Antibody Fv variants against a bacterial MORN repeat protein

The target was a bacterial MORN repeat protein, possibly a single domain of it. The site lay mostly on β-strands and adjoining loops, where aromatic side chains sat among many lysines and arginines.

Target sequence: MPKPEPYTEYHKDGSVWAKGQKLDGVATGYWEWFRKDGTIMRSGTFENGEQVGEWTTYDKAGKVYKVTRMKRYKADRG

Starting Fv: VH: EVQLVESGGGLVQPGRSLRLSCAASGFTFSRSAMNWVRQAPGKGLEWVSGISPGSDIISYADSVQGRFTISRDNGKNSLYLQMNSLRAEDTALYFCAKAVMGTSFSYYMDVWGQGTMVTVSS VL: QSELTQPRSVSGSPGQSVTISCTGSSSIDEDDIIVHWYQQHPGKAPKLLISGRNNRASGVPDRFSGSKSGNTASLTISGLQAEDEADYYCQSYNMYTDKYVFGTGTDVTVL

All structures and outcomes here were computed by modelling and comparing complexes, and none was measured. Numbering is sequential along each chain and follows no antibody scheme. Each candidate was made from the best design so far, and its edits were carried forward only where stated.

1. The heavy-chain M101L variant was predicted to bind about as well as the starting design. In CDR-H3, methionine had rested against target Phe46, Gln51 and Trp55. The shorter, branched leucine kept the first two but no longer reached Trp55, and apparently remained an adequate hydrophobic substitute.

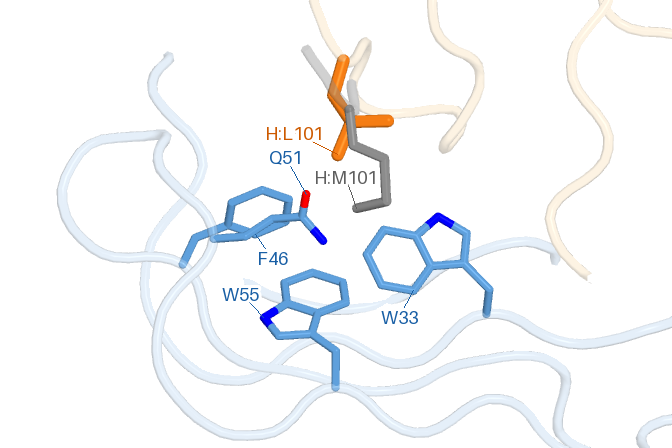
Heavy-chain M101L, with the old side chain gray, the new one orange, and target Trp33, Phe46, Gln51 and Trp55 blue. Throughout, dashed lines are the polar contacts of just the one model drawn; the discussion ignores those that don't recur across predictions.

2. For the binder carrying light-chain Y96M, predicted association was on par with the best design so far. The CDR-L3 tyrosine had hydrogen-bonded to target Arg35 and lain against Thr57 and Tyr65, whereas methionine kept only Thr57. Other contacts shifted too: light-chain Arg53 lost its salt bridge to target Glu9, while heavy-chain Asp56 and Ser104 gained hydrogen bonds to the target. The gains may have offset the losses.

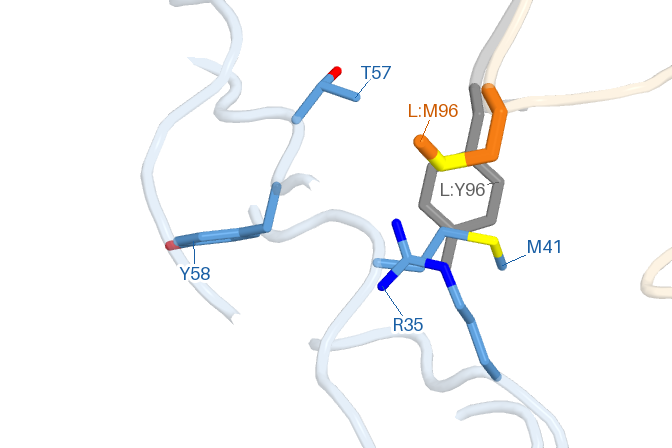
Light-chain Y96M near target Arg35, Met41, Thr57 and Tyr58, with the old binder laid onto the new pose.

3. Modelled affinity after heavy-chain G54A/I57R stood roughly level with that of the best design so far. In CDR-H2, position 54 only grazed the target with either residue. Arg57 kept isoleucine's contact with target Thr68 and also lay against Lys66, where repulsion between like charges may have cancelled the benefit of extra packing.

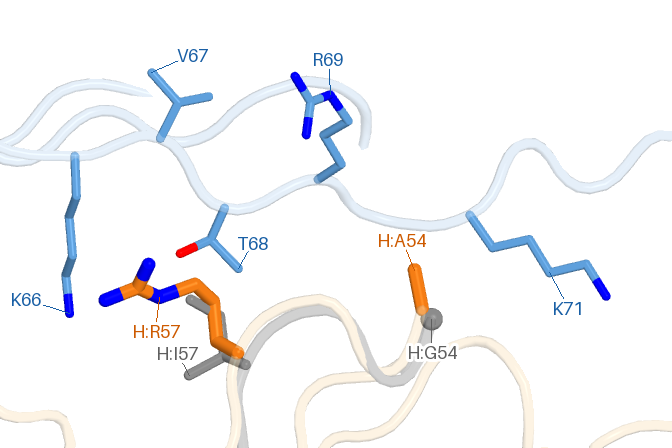
Heavy-chain G54A/I57R with target Lys66, Thr68, Arg69 and Lys71.

4. The binder was altered by light-chain I28R, and its predicted grip stayed much as it was. Neither side chain made lasting contact with the target from this CDR-L1 position, which probably explains why a charge could replace a hydrophobic group so easily.

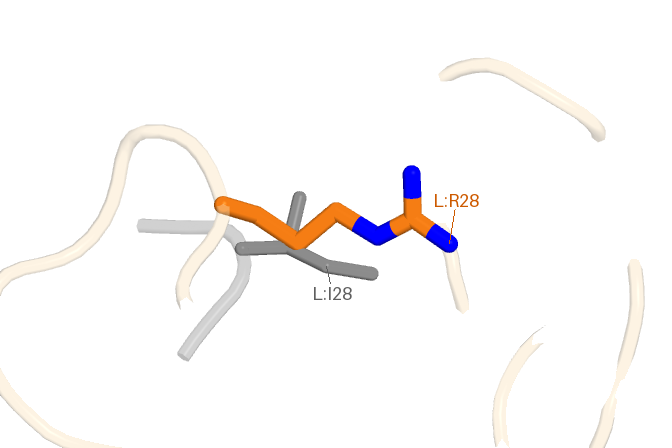
Light-chain I28R, with no target residue close enough to be drawn.

5. With heavy-chain Y107D/light-chain Y96V in place, the candidate was predicted to bind far worse. The CDR-H3 tyrosine had hydrogen-bonded to target Gln51, and the CDR-L3 tyrosine to target Arg35. The new complex could not be placed reliably, so its contacts were unknown. Removing both rings may have stripped away too much interface, but the cost could not be divided between the edits.

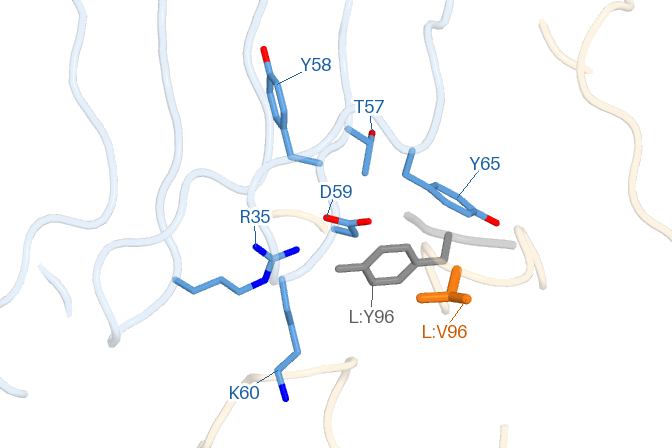
Light-chain Y96V with target Arg35, Thr57, Tyr58 and Tyr65.

6. The heavy-chain R31K/light-chain M95W variant was expected to bind about as tightly as the best design so far. In CDR-H1, lysine preserved the salt bridge to target Glu50 without arginine's close approach to the like-charged target Arg72. In CDR-L3, tryptophan kept the contact with target Arg42 and the backbone hydrogen bond to Lys66, but gave up methionine's packing against Met41 and Thr57.

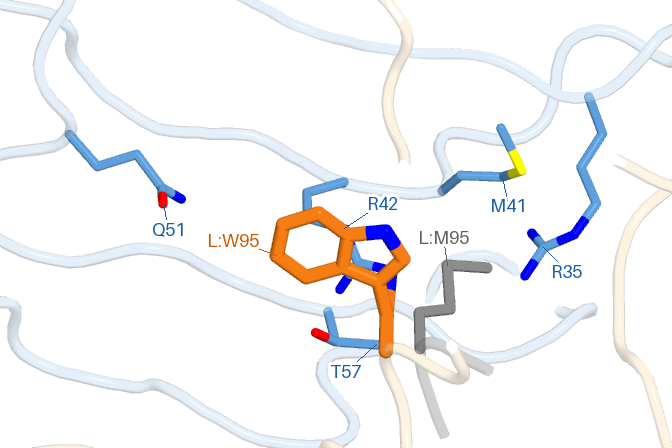
Light-chain M95W with target Met41, Arg42 and Thr57.

7. The heavy-chain F105W/light-chain M95E variant was predicted to bind less tightly than the best design so far. The enlarged CDR-H3 ring still met target Trp33 and Arg42 but lost Trp55. Light-chain Glu95 formed a salt bridge with target Arg42 while leaving Met41, and light-chain Ile34 came away from target Trp17. Lost hydrophobic packing may have outweighed the new charge pair, though neither edit was tested alone.

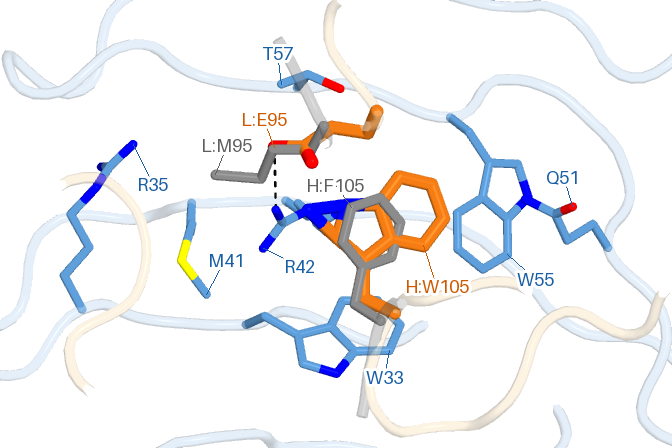
Heavy-chain F105W/light-chain M95E with target Trp33, Met41, Arg42, Trp55 and Thr57.

8. For the binder carrying light-chain D29K, computed association was comparable to that of the best design so far. Both aspartate and lysine merely brushed target Lys60 from CDR-L1, and the neighboring light-chain Glu30 gained a salt bridge to target Arg35. The loop's other acidic residues may have cushioned the charge reversal.

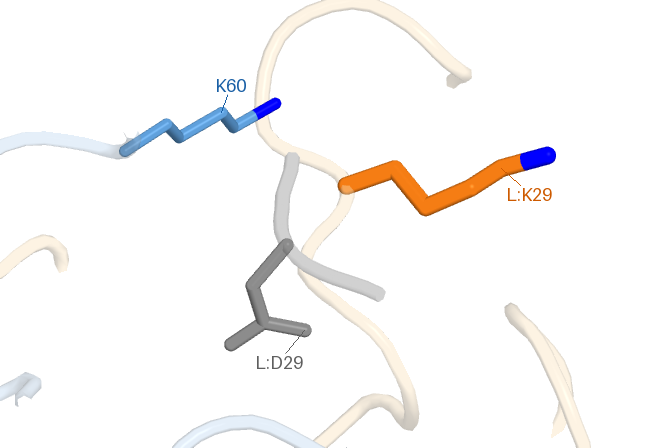
Light-chain D29K with target Lys60.

9. Predicted affinity after light-chain R53Q/Y96S stood below that of the best design so far. In CDR-L2, Arg53 had paired with target Glu9 and lain against Trp17. Glutamine lacks the charge for that pairing, and serine is too short to copy the reach of light-chain Tyr96. Either loss could have mattered, but the modelled arrangement was too uncertain to show what replaced those contacts.

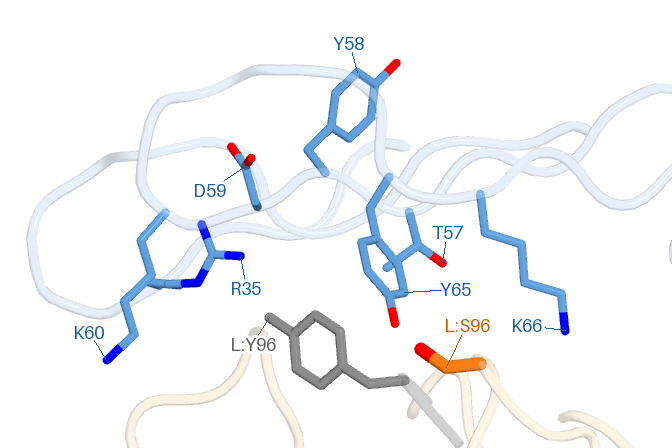
Light-chain Y96S with target Arg35, Thr57, Tyr65 and Lys66.

10. The binder was altered by heavy-chain T103Y, which left its modelled grip about the same. Threonine in CDR-H3 had sat against target Trp31, whereas tyrosine reached Lys22 and Ala27 instead. The backbone hydrogen bond to target Trp33 survived, so the edit seemed to trade one patch of packing for another around a fixed anchor.

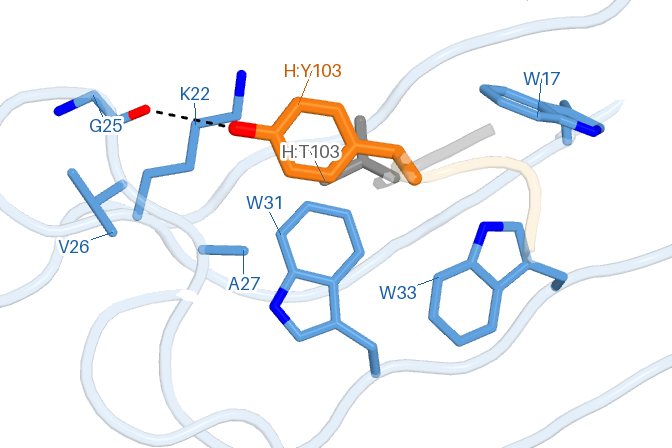
Heavy-chain T103Y with target Lys22, Ala27, Trp31 and Trp33.

11. With heavy-chain Y107R in place, the candidate was predicted to bind worse. Arginine still hydrogen-bonded to target Gln51, suggesting that this bond was not all the tyrosine offered. The ring may have supported the shape of CDR-H3, or added positive charge may have suited this basic site poorly. Light-chain Ile34 also lost contact with target Trp17.

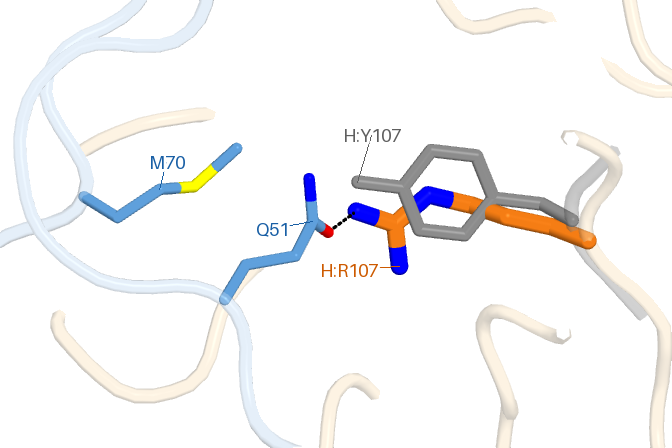
Heavy-chain Y107R with target Gln51 and Met70.

12. The heavy-chain M101Y variant was expected to bind far more tightly than the best design so far. Tyrosine retained methionine's contacts with target Phe46, Gln51 and Trp55, and added packing and a hydrogen bond with Arg42. A ring with a polar tip plausibly matched this aromatic and polar patch better than methionine or leucine. Elsewhere, light-chain Asp31 and Asp32 gained salt bridges to target Lys36 and Arg35, respectively. The edit was carried forward.

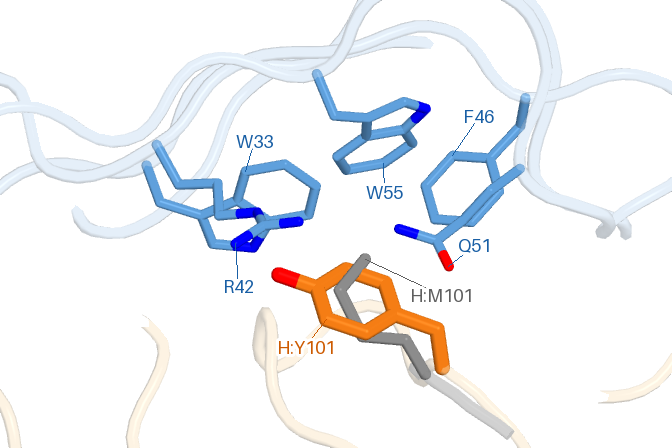
Heavy-chain M101Y with target Arg42, Phe46, Gln51 and Trp55.

13. The light-chain D98Y variant was predicted to bind far less tightly than the best design so far. The CDR-L3 aspartate had formed a salt bridge with target Lys66, which a neutral tyrosine cannot make. No dependable binding geometry emerged, so the lost charge pair was a likely cause, though the added bulk could also have contributed.

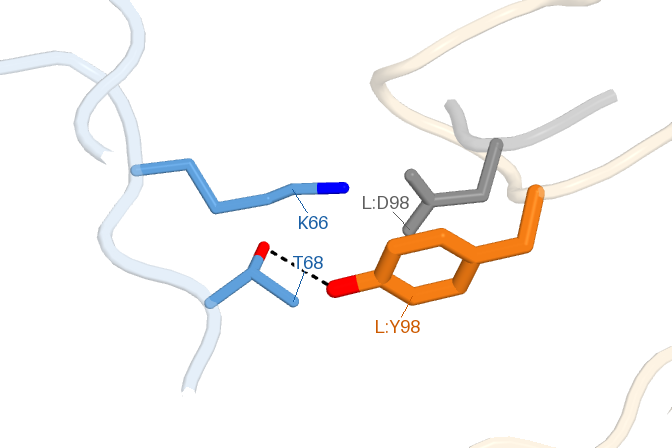
Light-chain D98Y with target Lys66 and Thr68.

14. For the binder carrying heavy-chain Y107T, modelled association was disfavored relative to the best design so far. Threonine lost the hydrogen bond to target Gln51 and found no stable partner. Heavy-chain Tyr101 also slipped off target Phe46 and Trp55, and light-chain Asp29 lost a salt bridge to target Arg35. Together with the arginine result, this suggested that the ring at 107 helped position the rest of CDR-H3.

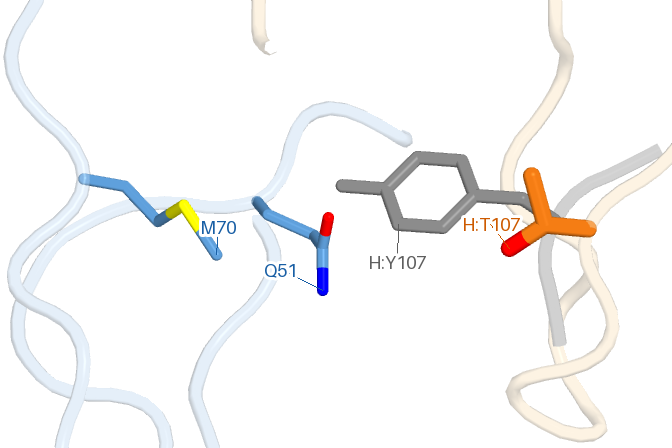
Heavy-chain Y107T with target Gln51 and Met70.

15. Predicted affinity after light-chain I33L/I34V stood above that of the best design so far. In CDR-L1, position 33 had no persistent target contact before or after, and the smaller Val34 lacked isoleucine's steady contact with target Trp17. The bridge from light-chain Asp29 to target Arg35 was lost as well. The contacts did not explain the gain, and neither edit could be credited alone. Both were carried forward.

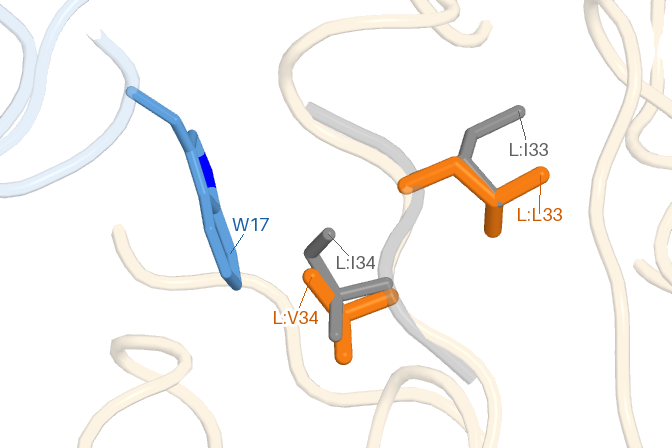
Light-chain I33L/I34V with target Trp17.

16. The binder was altered by heavy-chain F105G, and its predicted grip was thereby tightened. By this stage the phenylalanine lay against target Trp17, Trp33 and Met41, whereas glycine only skimmed Trp33. Heavy-chain Tyr101, however, gained packing against target Trp33 and Arg42, while light-chain Asp31 lost its bridge to target Lys36. Extra room or backbone flexibility may have let the tyrosine settle more closely. The edit was carried forward.

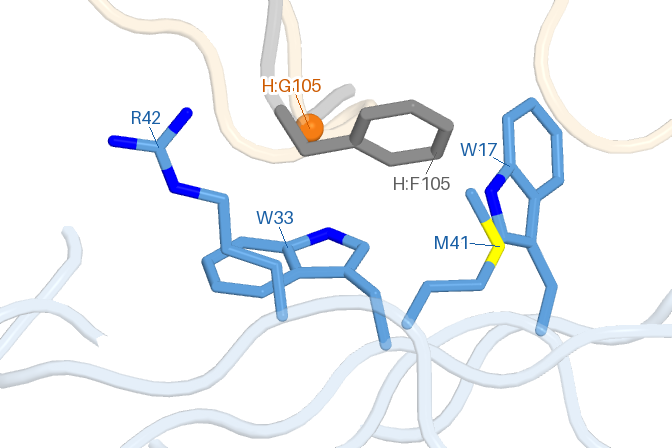
Heavy-chain F105G with target Trp17, Trp33, Met41 and Arg42.

17. With heavy-chain R31L/T103W in place, the candidate was predicted to bind worse. Leucine still touched target Glu50 but could not form arginine's salt bridge. Tryptophan kept threonine's contacts with target Trp31 and Trp33 and added Tyr7 and Lys22. The missing charge pair was a plausible cause, although a cost from the bulky ring could not be excluded.

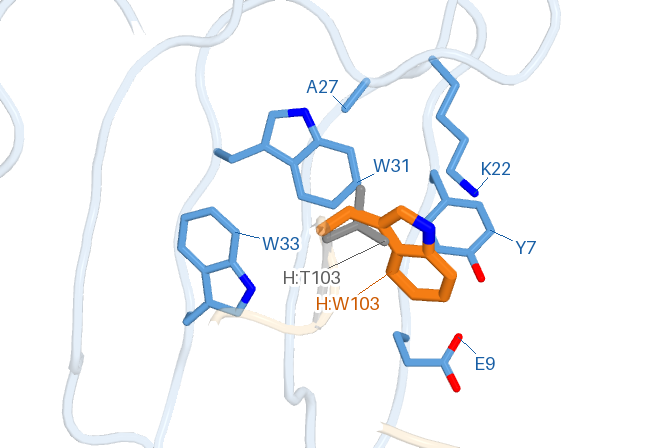
Heavy-chain T103W with target Tyr7, Lys22, Trp31 and Trp33.

The best design overall was candidate 16, which combined heavy-chain M101Y/F105G with light-chain I33L/I34V. It was predicted to bind far better than the start, and its interface was modelled with confidence.

Final Fv: VH: EVQLVESGGGLVQPGRSLRLSCAASGFTFSRSAMNWVRQAPGKGLEWVSGISPGSDIISYADSVQGRFTISRDNGKNSLYLQMNSLRAEDTALYFCAKAVYGTSGSYYMDVWGQGTMVTVSS VL: QSELTQPRSVSGSPGQSVTISCTGSSSIDEDDLVVHWYQQHPGKAPKLLISGRNNRASGVPDRFSGSKSGNTASLTISGLQAEDEADYYCQSYNMYTDKYVFGTGTDVTVL

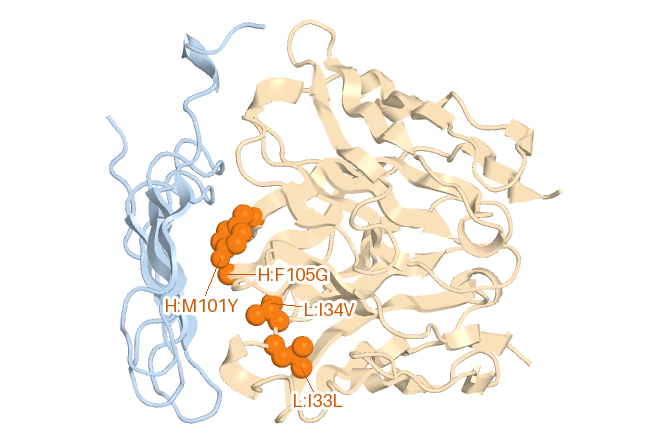
The whole final complex, with the target pale blue, the binder pale orange, and side chains that differ from the start as orange spheres.

On the heavy chain, the predictions favored tyrosine at 101, where it finally lay against target Trp33, Arg42, Phe46, Gln51 and Trp55. With that tyrosine present, glycine was preferred to phenylalanine at 105. Position 107 was best left as tyrosine facing target Gln51. Position 103 held target Trp33 through its backbone and showed no benefit from larger side chains, while a positive residue at 31 maintained the pairing with target Glu50.

On the light chain, the favored design set acidic residues against the target's basic ones: Asp98 met target Lys66, and the CDR-L1 run from Asp29 to Asp32 met target Arg35, Lys36 and Lys60. Light-chain Arg53 paired with target Glu9, while Met95 and Tyr96 covered the strands around target Thr57, with methionine also tolerated at 96. Light-chain Leu33 and Val34 were favored as a pair, and the valine did touch target Trp17 in the final model.

The predictions argued against tyrosine in place of light-chain Asp98, and against arginine or threonine in place of heavy-chain Tyr107. Paired edits also counseled caution about small residues at light-chain 96, removing the charge at light-chain 53 or heavy-chain 31, and combining heavy-chain Trp105 with light-chain Glu95.